The target is a DUF3127 domain-containing protein from an unclassified Hymenobacter. The site of interest lies mostly on its strands, with some neighbouring loops, and mixes aromatic, polar and charged side chains.

Target sequence: MSQHQNKNQFEITGRLHEVLAEQQVSDKFRKREFVLDLGGQYPEHIKFQLVQDKTSLLDSFAVGTEIKVEFNLRGRMFSKEGTTTYFTNLEAWRIKPADPQPQAVAAARQPNAQL

Starting binder, an antibody Fv: VH: QVQLVQSGAEVKKPGSSVKVSCKASGGFSDNNTVGWVRQAPGQGLEWVGSVLLVLGTANYARKFQGRVTITADKSSNIAYMELTSLRFEDTAVYYCAREPAPFVDLEGLPDDEFTGVWGQGTTVTVSS VL: QSALTQPPSASGSPGQSVTISCTGTYNDFGYFEDYSWYQQHAGKVPKLMIFEYGIRQSGVPDRFSGSKSGNTASLTVSGLQAEDEADYYCSSYDRNGGTWVFGGGTKLTVL

A model of the two together, with the target as the first chain:
Amino acid sequence: MSQHQNKNQFEITGRLHEVLAEQQVSDKFRKREFVLDLGGQYPEHIKFQLVQDKTSLLDSFAVGTEIKVEFNLRGRMFSKEGTTTYFTNLEAWRIKPADPQPQAVAAARQPNAQL
Amino acid sequence: QVQLVQSGAEVKKPGSSVKVSCKASGGFSDNNTVGWVRQAPGQGLEWVGSVLLVLGTANYARKFQGRVTITADKSSNIAYMELTSLRFEDTAVYYCAREPAPFVDLEGLPDDEFTGVWGQGTTVTVSS
Amino acid sequence: QSALTQPPSASGSPGQSVTISCTGTYNDFGYFEDYSWYQQHAGKVPKLMIFEYGIRQSGVPDRFSGSKSGNTASLTVSGLQAEDEADYYCSSYDRNGGTWVFGGGTKLTVL
Repeated sequence: MSQHQNKNQFEITGRLHEVLAEQQVSDKFRKREFVLDLGGQYPEHIKFQLVQDKTSLLDSFAVGTEIKVEFNLRGRMFSKEGTTTYFTNLEAWRIKPADPQPQAVAAARQPNAQL
Repeated sequence: QVQLVQSGAEVKKPGSSVKVSCKASGGFSDNNTVGWVRQAPGQGLEWVGSVLLVLGTANYARKFQGRVTITADKSSNIAYMELTSLRFEDTAVYYCAREPAPFVDLEGLPDDEFTGVWGQGTTVTVSS
Repeated sequence: QSALTQPPSASGSPGQSVTISCTGTYNDFGYFEDYSWYQQHAGKVPKLMIFEYGIRQSGVPDRFSGSKSGNTASLTVSGLQAEDEADYYCSSYDRNGGTWVFGGGTKLTVL
């Protein structure tokens, strides 16, 4: 039995708040951003991105649906004239219906239509 | 257009060291990661390690850890790979290349400006 | 072992499509889009064809495409031509070791 630590494999459950339009950002790169509402007493609205062929992952989910998002942190950089700019993205690679967990993020939740 | 020009072929004895150079004709920039890849006769490509020029930090493949040193001198636009305690199985062509990550353009988008260029290769023969 | 596994050979006739697979055995490969594909003609230096997110290097014909599903990255060559006969290598980052790795290579033969 092997153990490994992967510090860049994350998941979170929340309500799909907004799906932004797919963008052809360059000839070679397209993306779609979406916002997840984490709910609770102090709501967080967290923007994620789907890139390339992953932009279709949200096609089967409606705004307002509780979803489970699997993602990683994507860090990139650009240096010019002694200054380095860092780009950090929450990059989703899988989207699933939320697990049926009655107490997870229960505050501010709406009924999940997936039942 | 950037070209990577490597030092000439080397014949070395087991237990010795080799230092291969890689000069960028258009210059290196802080947006470059210079990698080293080797290919033994009749074999595939094997990553040796790389250096991130903006920070001068290097990473090495586990099998070379402890006997490889990869550096770059930005003032001369030359990167180096030094491999010590040479063995017969180190006989290979050693390539330098600009690696495809982690750099993006001004707008944070993937781009090929900083990647994709390979040197011509340096044959290192370890022979007694 | 942390490795990228490719079939040792692939073949197709002119005009057909061929897909070369690259399957990772380490846990990071399925989660990230940082794979690359290299073409190497006999006696030549390798050439970067596809890099992260399946982006084609400048000058690479659009009949070459990269994609990834789960633990398998794929290079697809459509409209196969005689000059596509070469060795093809996948590469990716193994985050467990902090290193880049290459697959064993696939010899593509055009029949």

All structures and binding effects here are computed, not measured. Numbering is sequential along each chain. Binder residues are marked heavy or light, and all others belong to the target. Each variant is built from the reference, the best design so far, and compared with it.

## Variant 1

Q: Judge heavy F to H at position 103, heavy D to N at 105 and light Y to F at 53. Heavy F103 rests on M77, and heavy D105 grazes F78 and F87. Light Y53 contacts F29, V51 and Q52 and hydrogen-bonds to R74 and E91. Does predicted binding drop?

A: Yes, sharply, and no reliable pose emerges. Losing the tyrosine hydroxyl may contribute, but the three effects cannot be separated.

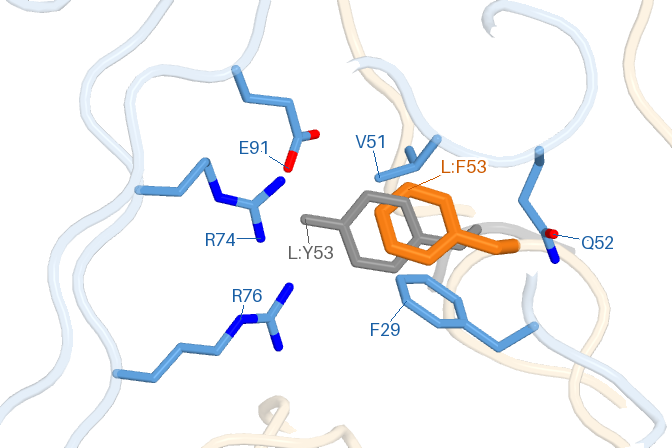
Light Y (old, gray) to F (new, orange) at position 53, with target F29, R74 and E91 (blue). The close-ups each come from a single predicted structure, whose polar contacts are dashed; the discussion ignores those that don't recur across predictions.

## Variant 2

Q: Heavy V104 contacts R76, M77 and F87, heavy E107 brushes F87, and light F32 meets N8 and N72. Is predicted binding better after heavy V to Y at position 104, heavy E to D at 107 and light F to P at 32?

A: No, it is worse. The pose is uncertain, so contacts offer no explanation.

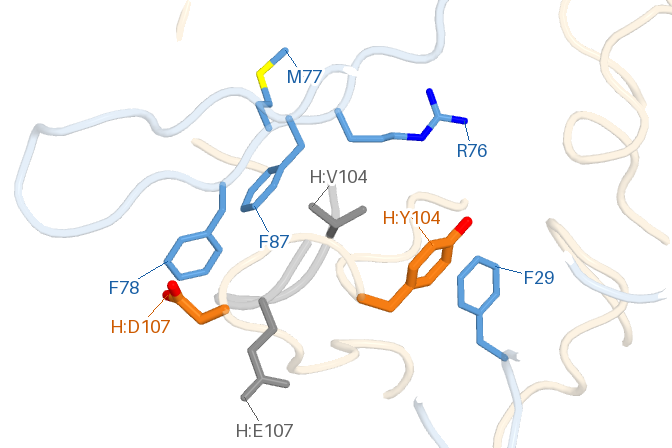
Heavy V to Y at position 104 and E to D at 107, overlaid on the earlier pose near target R76 and F87.

## Variant 3

Q: Heavy V54 lightly touches M77, S79 and T84. What consequence does V to A at position 54 have?

A: Modelled binding becomes weaker. Alanine grazes only M77, and heavy V104 loses F87. Even marginal packing may help seat the binder.

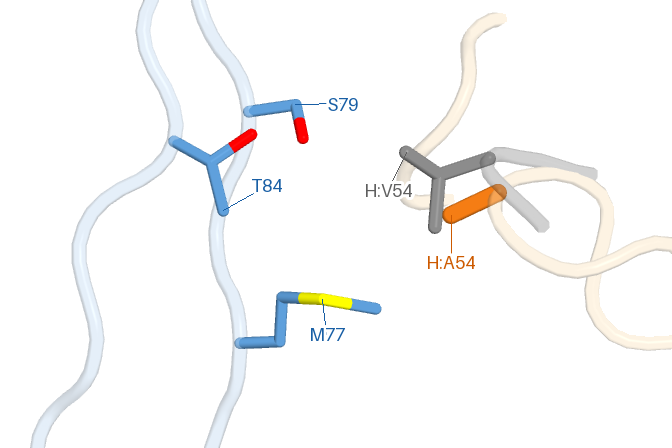
Heavy V to A at position 54, with target M77, S79 and T84.

## Variant 4

Q: Heavy L106, in CDR-H3, lies against F78. What is the binding outcome of L to I at position 106?

A: No meaningful shift is predicted, and the reference stays. Isoleucine meets F87 instead, while heavy V104 loses it, suggesting a roughly even exchange of hydrophobic contacts.

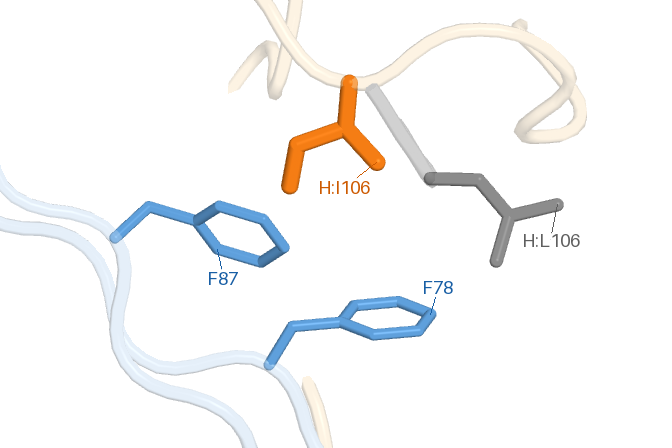
Heavy L to I at position 106, overlaid on the new pose with target F78 and F87.

## Variant 5

Q: Heavy F114 contacts F78, light Y31 contacts Q9 and W93, and light D34 skims R74. Are heavy F to Y at position 114, light Y to R at 31 and light D to N at 34 likely to strengthen binding?

A: No, they are predicted to weaken it. Lost aromatic packing against W93 is one possible cause, but there is no dependable pose to check.

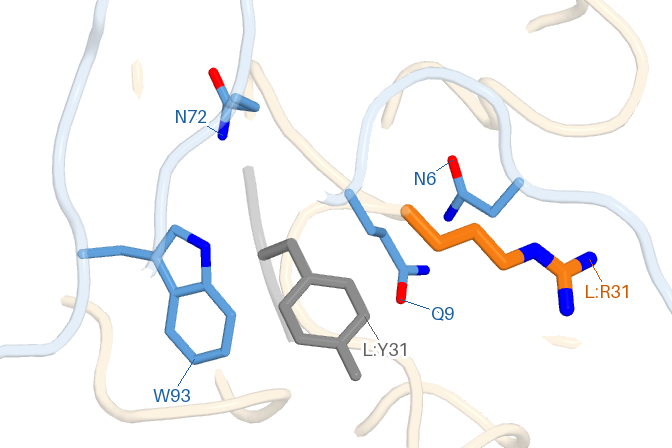
Light Y to R at position 31, overlaid on the earlier pose near target Q9 and W93.

## Variant 6

Q: Heavy D105 grazes F78 and F87, heavy L106 contacts F78, and light E52 forms salt bridges with R74 and R76. In which direction do heavy D to E at position 105, heavy L to F at 106 and light E to D at 52 push binding?

A: Predicted binding stays about level, and the reference stands. Heavy E105 pairs with K31, and heavy F106 lies along R74 to R76 and F87 to N89. The shorter light D52 loses both salt bridges, so gains and losses may cancel.

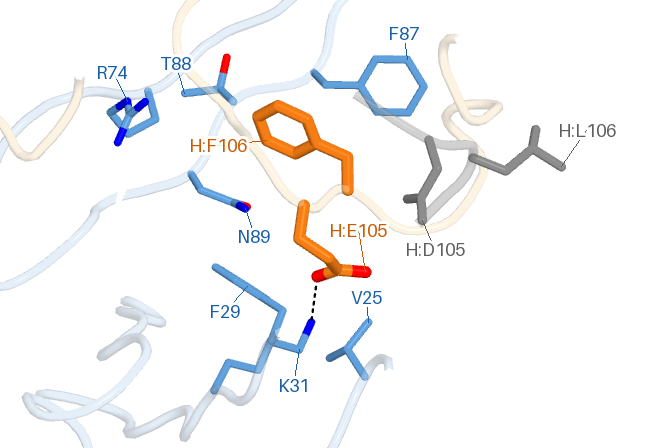
Heavy D to E at position 105 and L to F at 106, overlaid on the new pose with target K31, R74 and F87.

## Variant 7

Q: Judge heavy P to V at position 102, heavy L to I at 106 and light E to Y at 33. The old residues contact M77, F78 and K54 respectively, the last through a salt bridge. Does predicted binding drop?

A: No, it climbs, and this becomes the reference. The heavy V102 backbone hydrogen-bonds to R76, and heavy I106 spans F78 and F87. Light Y33 meets V51 and K54 and hydrogen-bonds to D53. Heavy F103 gains R76 and F78, while heavy V104 moves to F29. CDR-H3 may fit better overall, though no single mutation earns the credit.

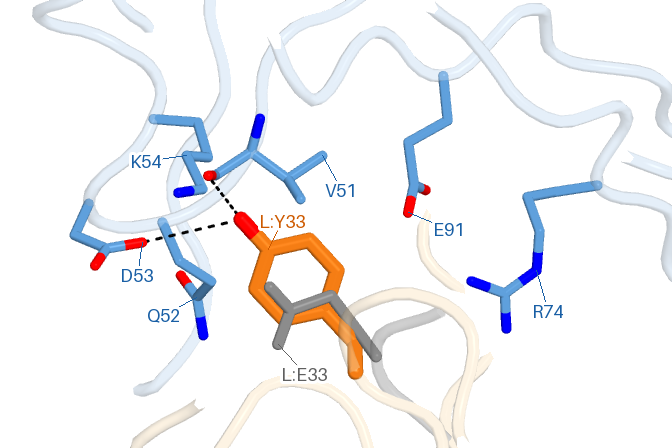
Light E to Y at position 33, with target V51, D53 and K54.

## Variant 8

Q: Heavy D105 now forms a salt bridge with K31, rests on F87 and hydrogen-bonds to N89. Is binding better after D to H at position 105, or not?

A: Not better; it is predicted to be worse. Histidine lies against F29 instead, probably a poor trade for the charge pair and hydrogen bond.

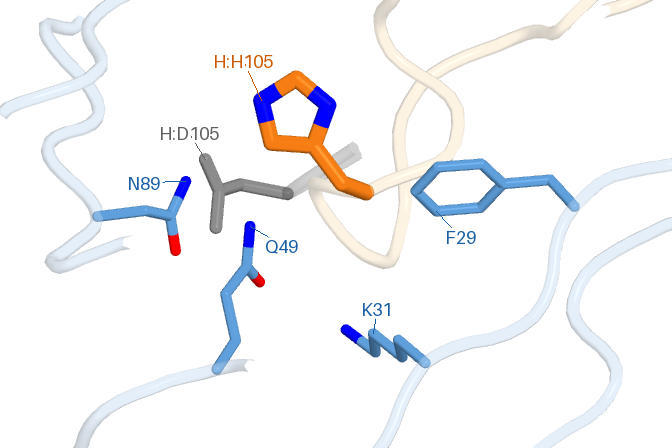
Heavy D to H at position 105, overlaid on the new pose with target F29, K31 and N89.

## Variant 9

Q: Heavy V104 sits against F29. What consequence does V to P at position 104 have?

A: Modelled binding becomes stronger, making this the reference. Proline keeps F29 and adds R76 and a backbone hydrogen bond to K31. Heavy V54 gains S79 and heavy E107 gains V25, although light Y33 loses V51. The ring may hold the loop in a shape that suits the site.

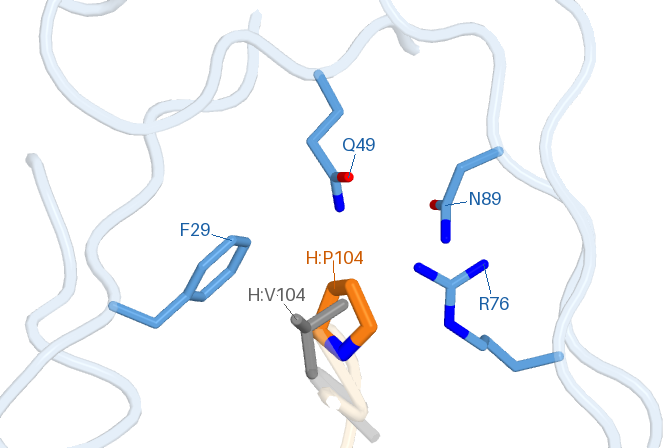
Heavy V to P at position 104, with target F29 and R76.

## Variant 10

Q: Heavy N31 contacts F78 and S79, and heavy E107 contacts Q23 and V25. Light Y53 lies against F29 and V51 and hydrogen-bonds to R76 and E91. What is the binding outcome of heavy N to I at position 31, heavy E to F at 107 and light Y to N at 53?

A: A large predicted reduction, with no trustworthy pose. All three replaced residues make hydrogen bonds in the reference, so any could contribute.

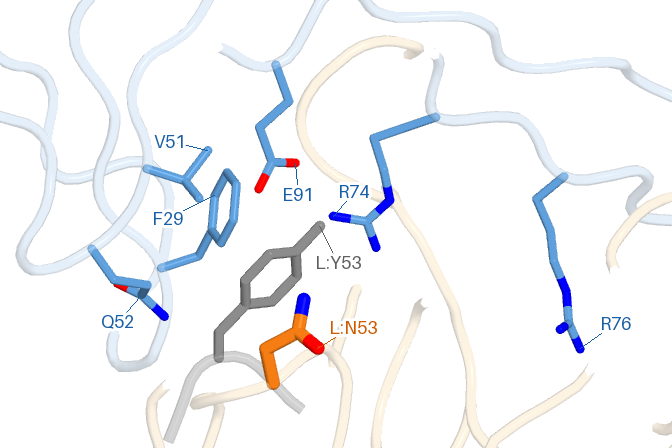
Light Y to N at position 53, with target F29, V51, R76 and E91.

## Variant 11

Q: Heavy F103 contacts R76 and F78, heavy D105 engages K31, F87 and N89, and the light R56 backbone bonds to K28. Are heavy F to I at position 103, heavy D to T at 105 and light R to E at 56 likely to strengthen binding?

A: No, they are expected to weaken it greatly. Heavy I103 keeps only R76, heavy T105 keeps only N89, and light E56 rests against K28. Losing the salt bridge and the F78 packing plausibly hurts.

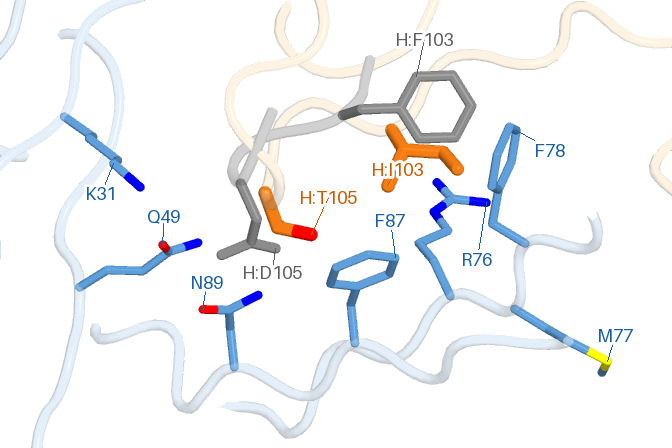
Heavy F to I at position 103 and D to T at 105, with target K31, R76, F78 and N89.

## Variant 12

Q: Heavy D105 pairs with K31, light Y53 engages F29, V51, R76 and E91, and light R95 has no lasting partner. In which direction do heavy D to F at position 105, light Y to N at 53 and light R to N at 95 push predicted binding?

A: Steeply downward. The pose shifts, with heavy F105 only grazing Q49 and N89, light N53 holding nothing steadily and light N95 brushing Q5 and N6. Two anchors are probably lost together.

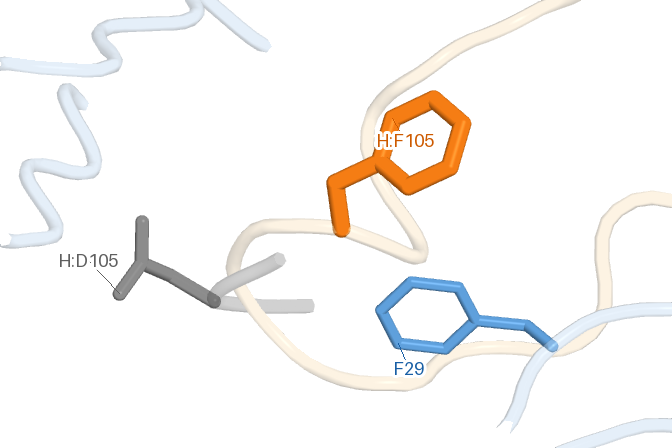
Heavy D to F at position 105, overlaid on the new pose with target F29.

## Variant 13

Q: Judge heavy P to D at position 104, where proline contacts F29, R76 and K31. Does predicted binding drop?

A: Yes, by a lot. Aspartate keeps F29 and K31 and hydrogen-bonds to Q49, but loses R76 and sits near E91. Charge repulsion and a looser loop may outweigh the new bond.

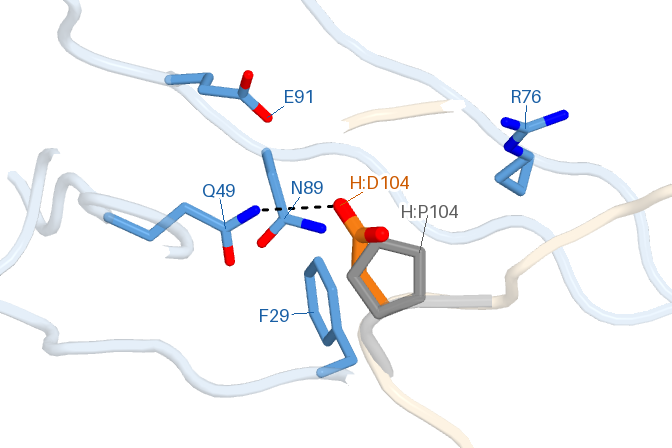
Heavy P to D at position 104, with target F29, Q49, R76 and E91.

## Variant 14

Q: Heavy D105 engages K31, F87 and N89, but lies near the target's acidic E33. Is predicted binding better after D to A at position 105?

A: No, it is far worse. Alanine hardly reaches K31, and heavy E107 loses its hydrogen bond to Q23. The carboxylate's bonds appear to outweigh any repulsion.

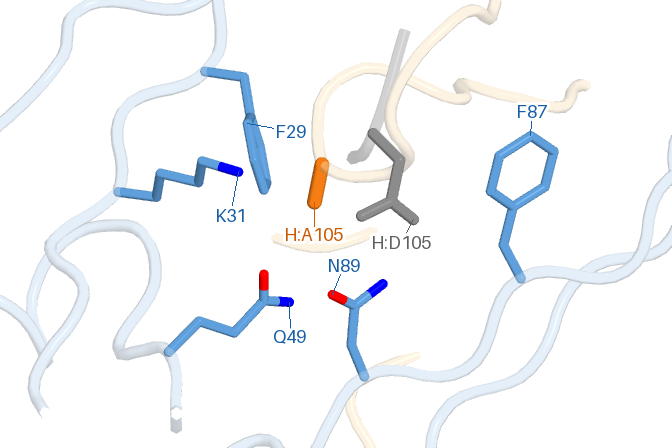
Heavy D to A at position 105, with target K31, F87 and N89.

## Variant 15

Q: Light Y53 rests on F29, V51 and E91 and hydrogen-bonds to R76 and E91. What consequence does Y to E at position 53 have?

A: Computed binding becomes weaker. Glutamate finds no stable partner, probably because it lacks the ring and shares the charge of E91.

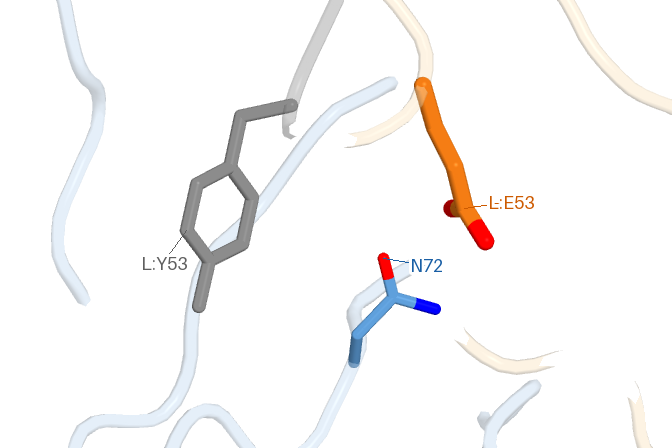
Light Y to E at position 53, overlaid on the new pose with target N72.

## The resulting design

Variant 9 is the best, with far stronger predicted binding than the start. It carries heavy V102, P104 and I106 and light Y33.

Final sequence: VH: QVQLVQSGAEVKKPGSSVKVSCKASGGFSDNNTVGWVRQAPGQGLEWVGSVLLVLGTANYARKFQGRVTITADKSSNIAYMELTSLRFEDTAVYYCAREPAVFPDIEGLPDDEFTGVWGQGTTVTVSS VL: QSALTQPPSASGSPGQSVTISCTGTYNDFGYFYDYSWYQQHAGKVPKLMIFEYGIRQSGVPDRFSGSKSGNTASLTVSGLQAEDEADYYCSSYDRNGGTWVFGGGTKLTVL

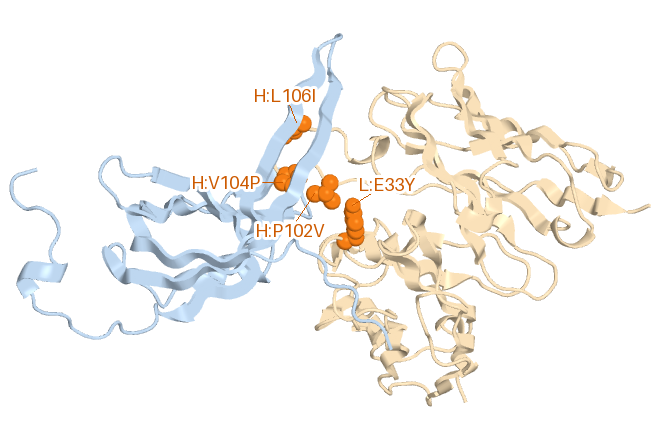
The final complex, with the target pale blue, the binder pale orange and the changed side chains as orange spheres.

The predictions favor an interface carried by CDR-H3 and light position 53. Single mutations support proline at heavy 104 against F29 and R76, aspartate at heavy 105 for K31 and N89, and tyrosine at light 53 for both packing and hydrogen bonds. Hydrophobic side chains at heavy 102, 103 and 106 cover F29, F78 and F87, though their individual value is less certain. The predictions argue against removing the acid at heavy 105, introducing one at heavy 104 or light 53 near E91, and trimming heavy 54 to alanine.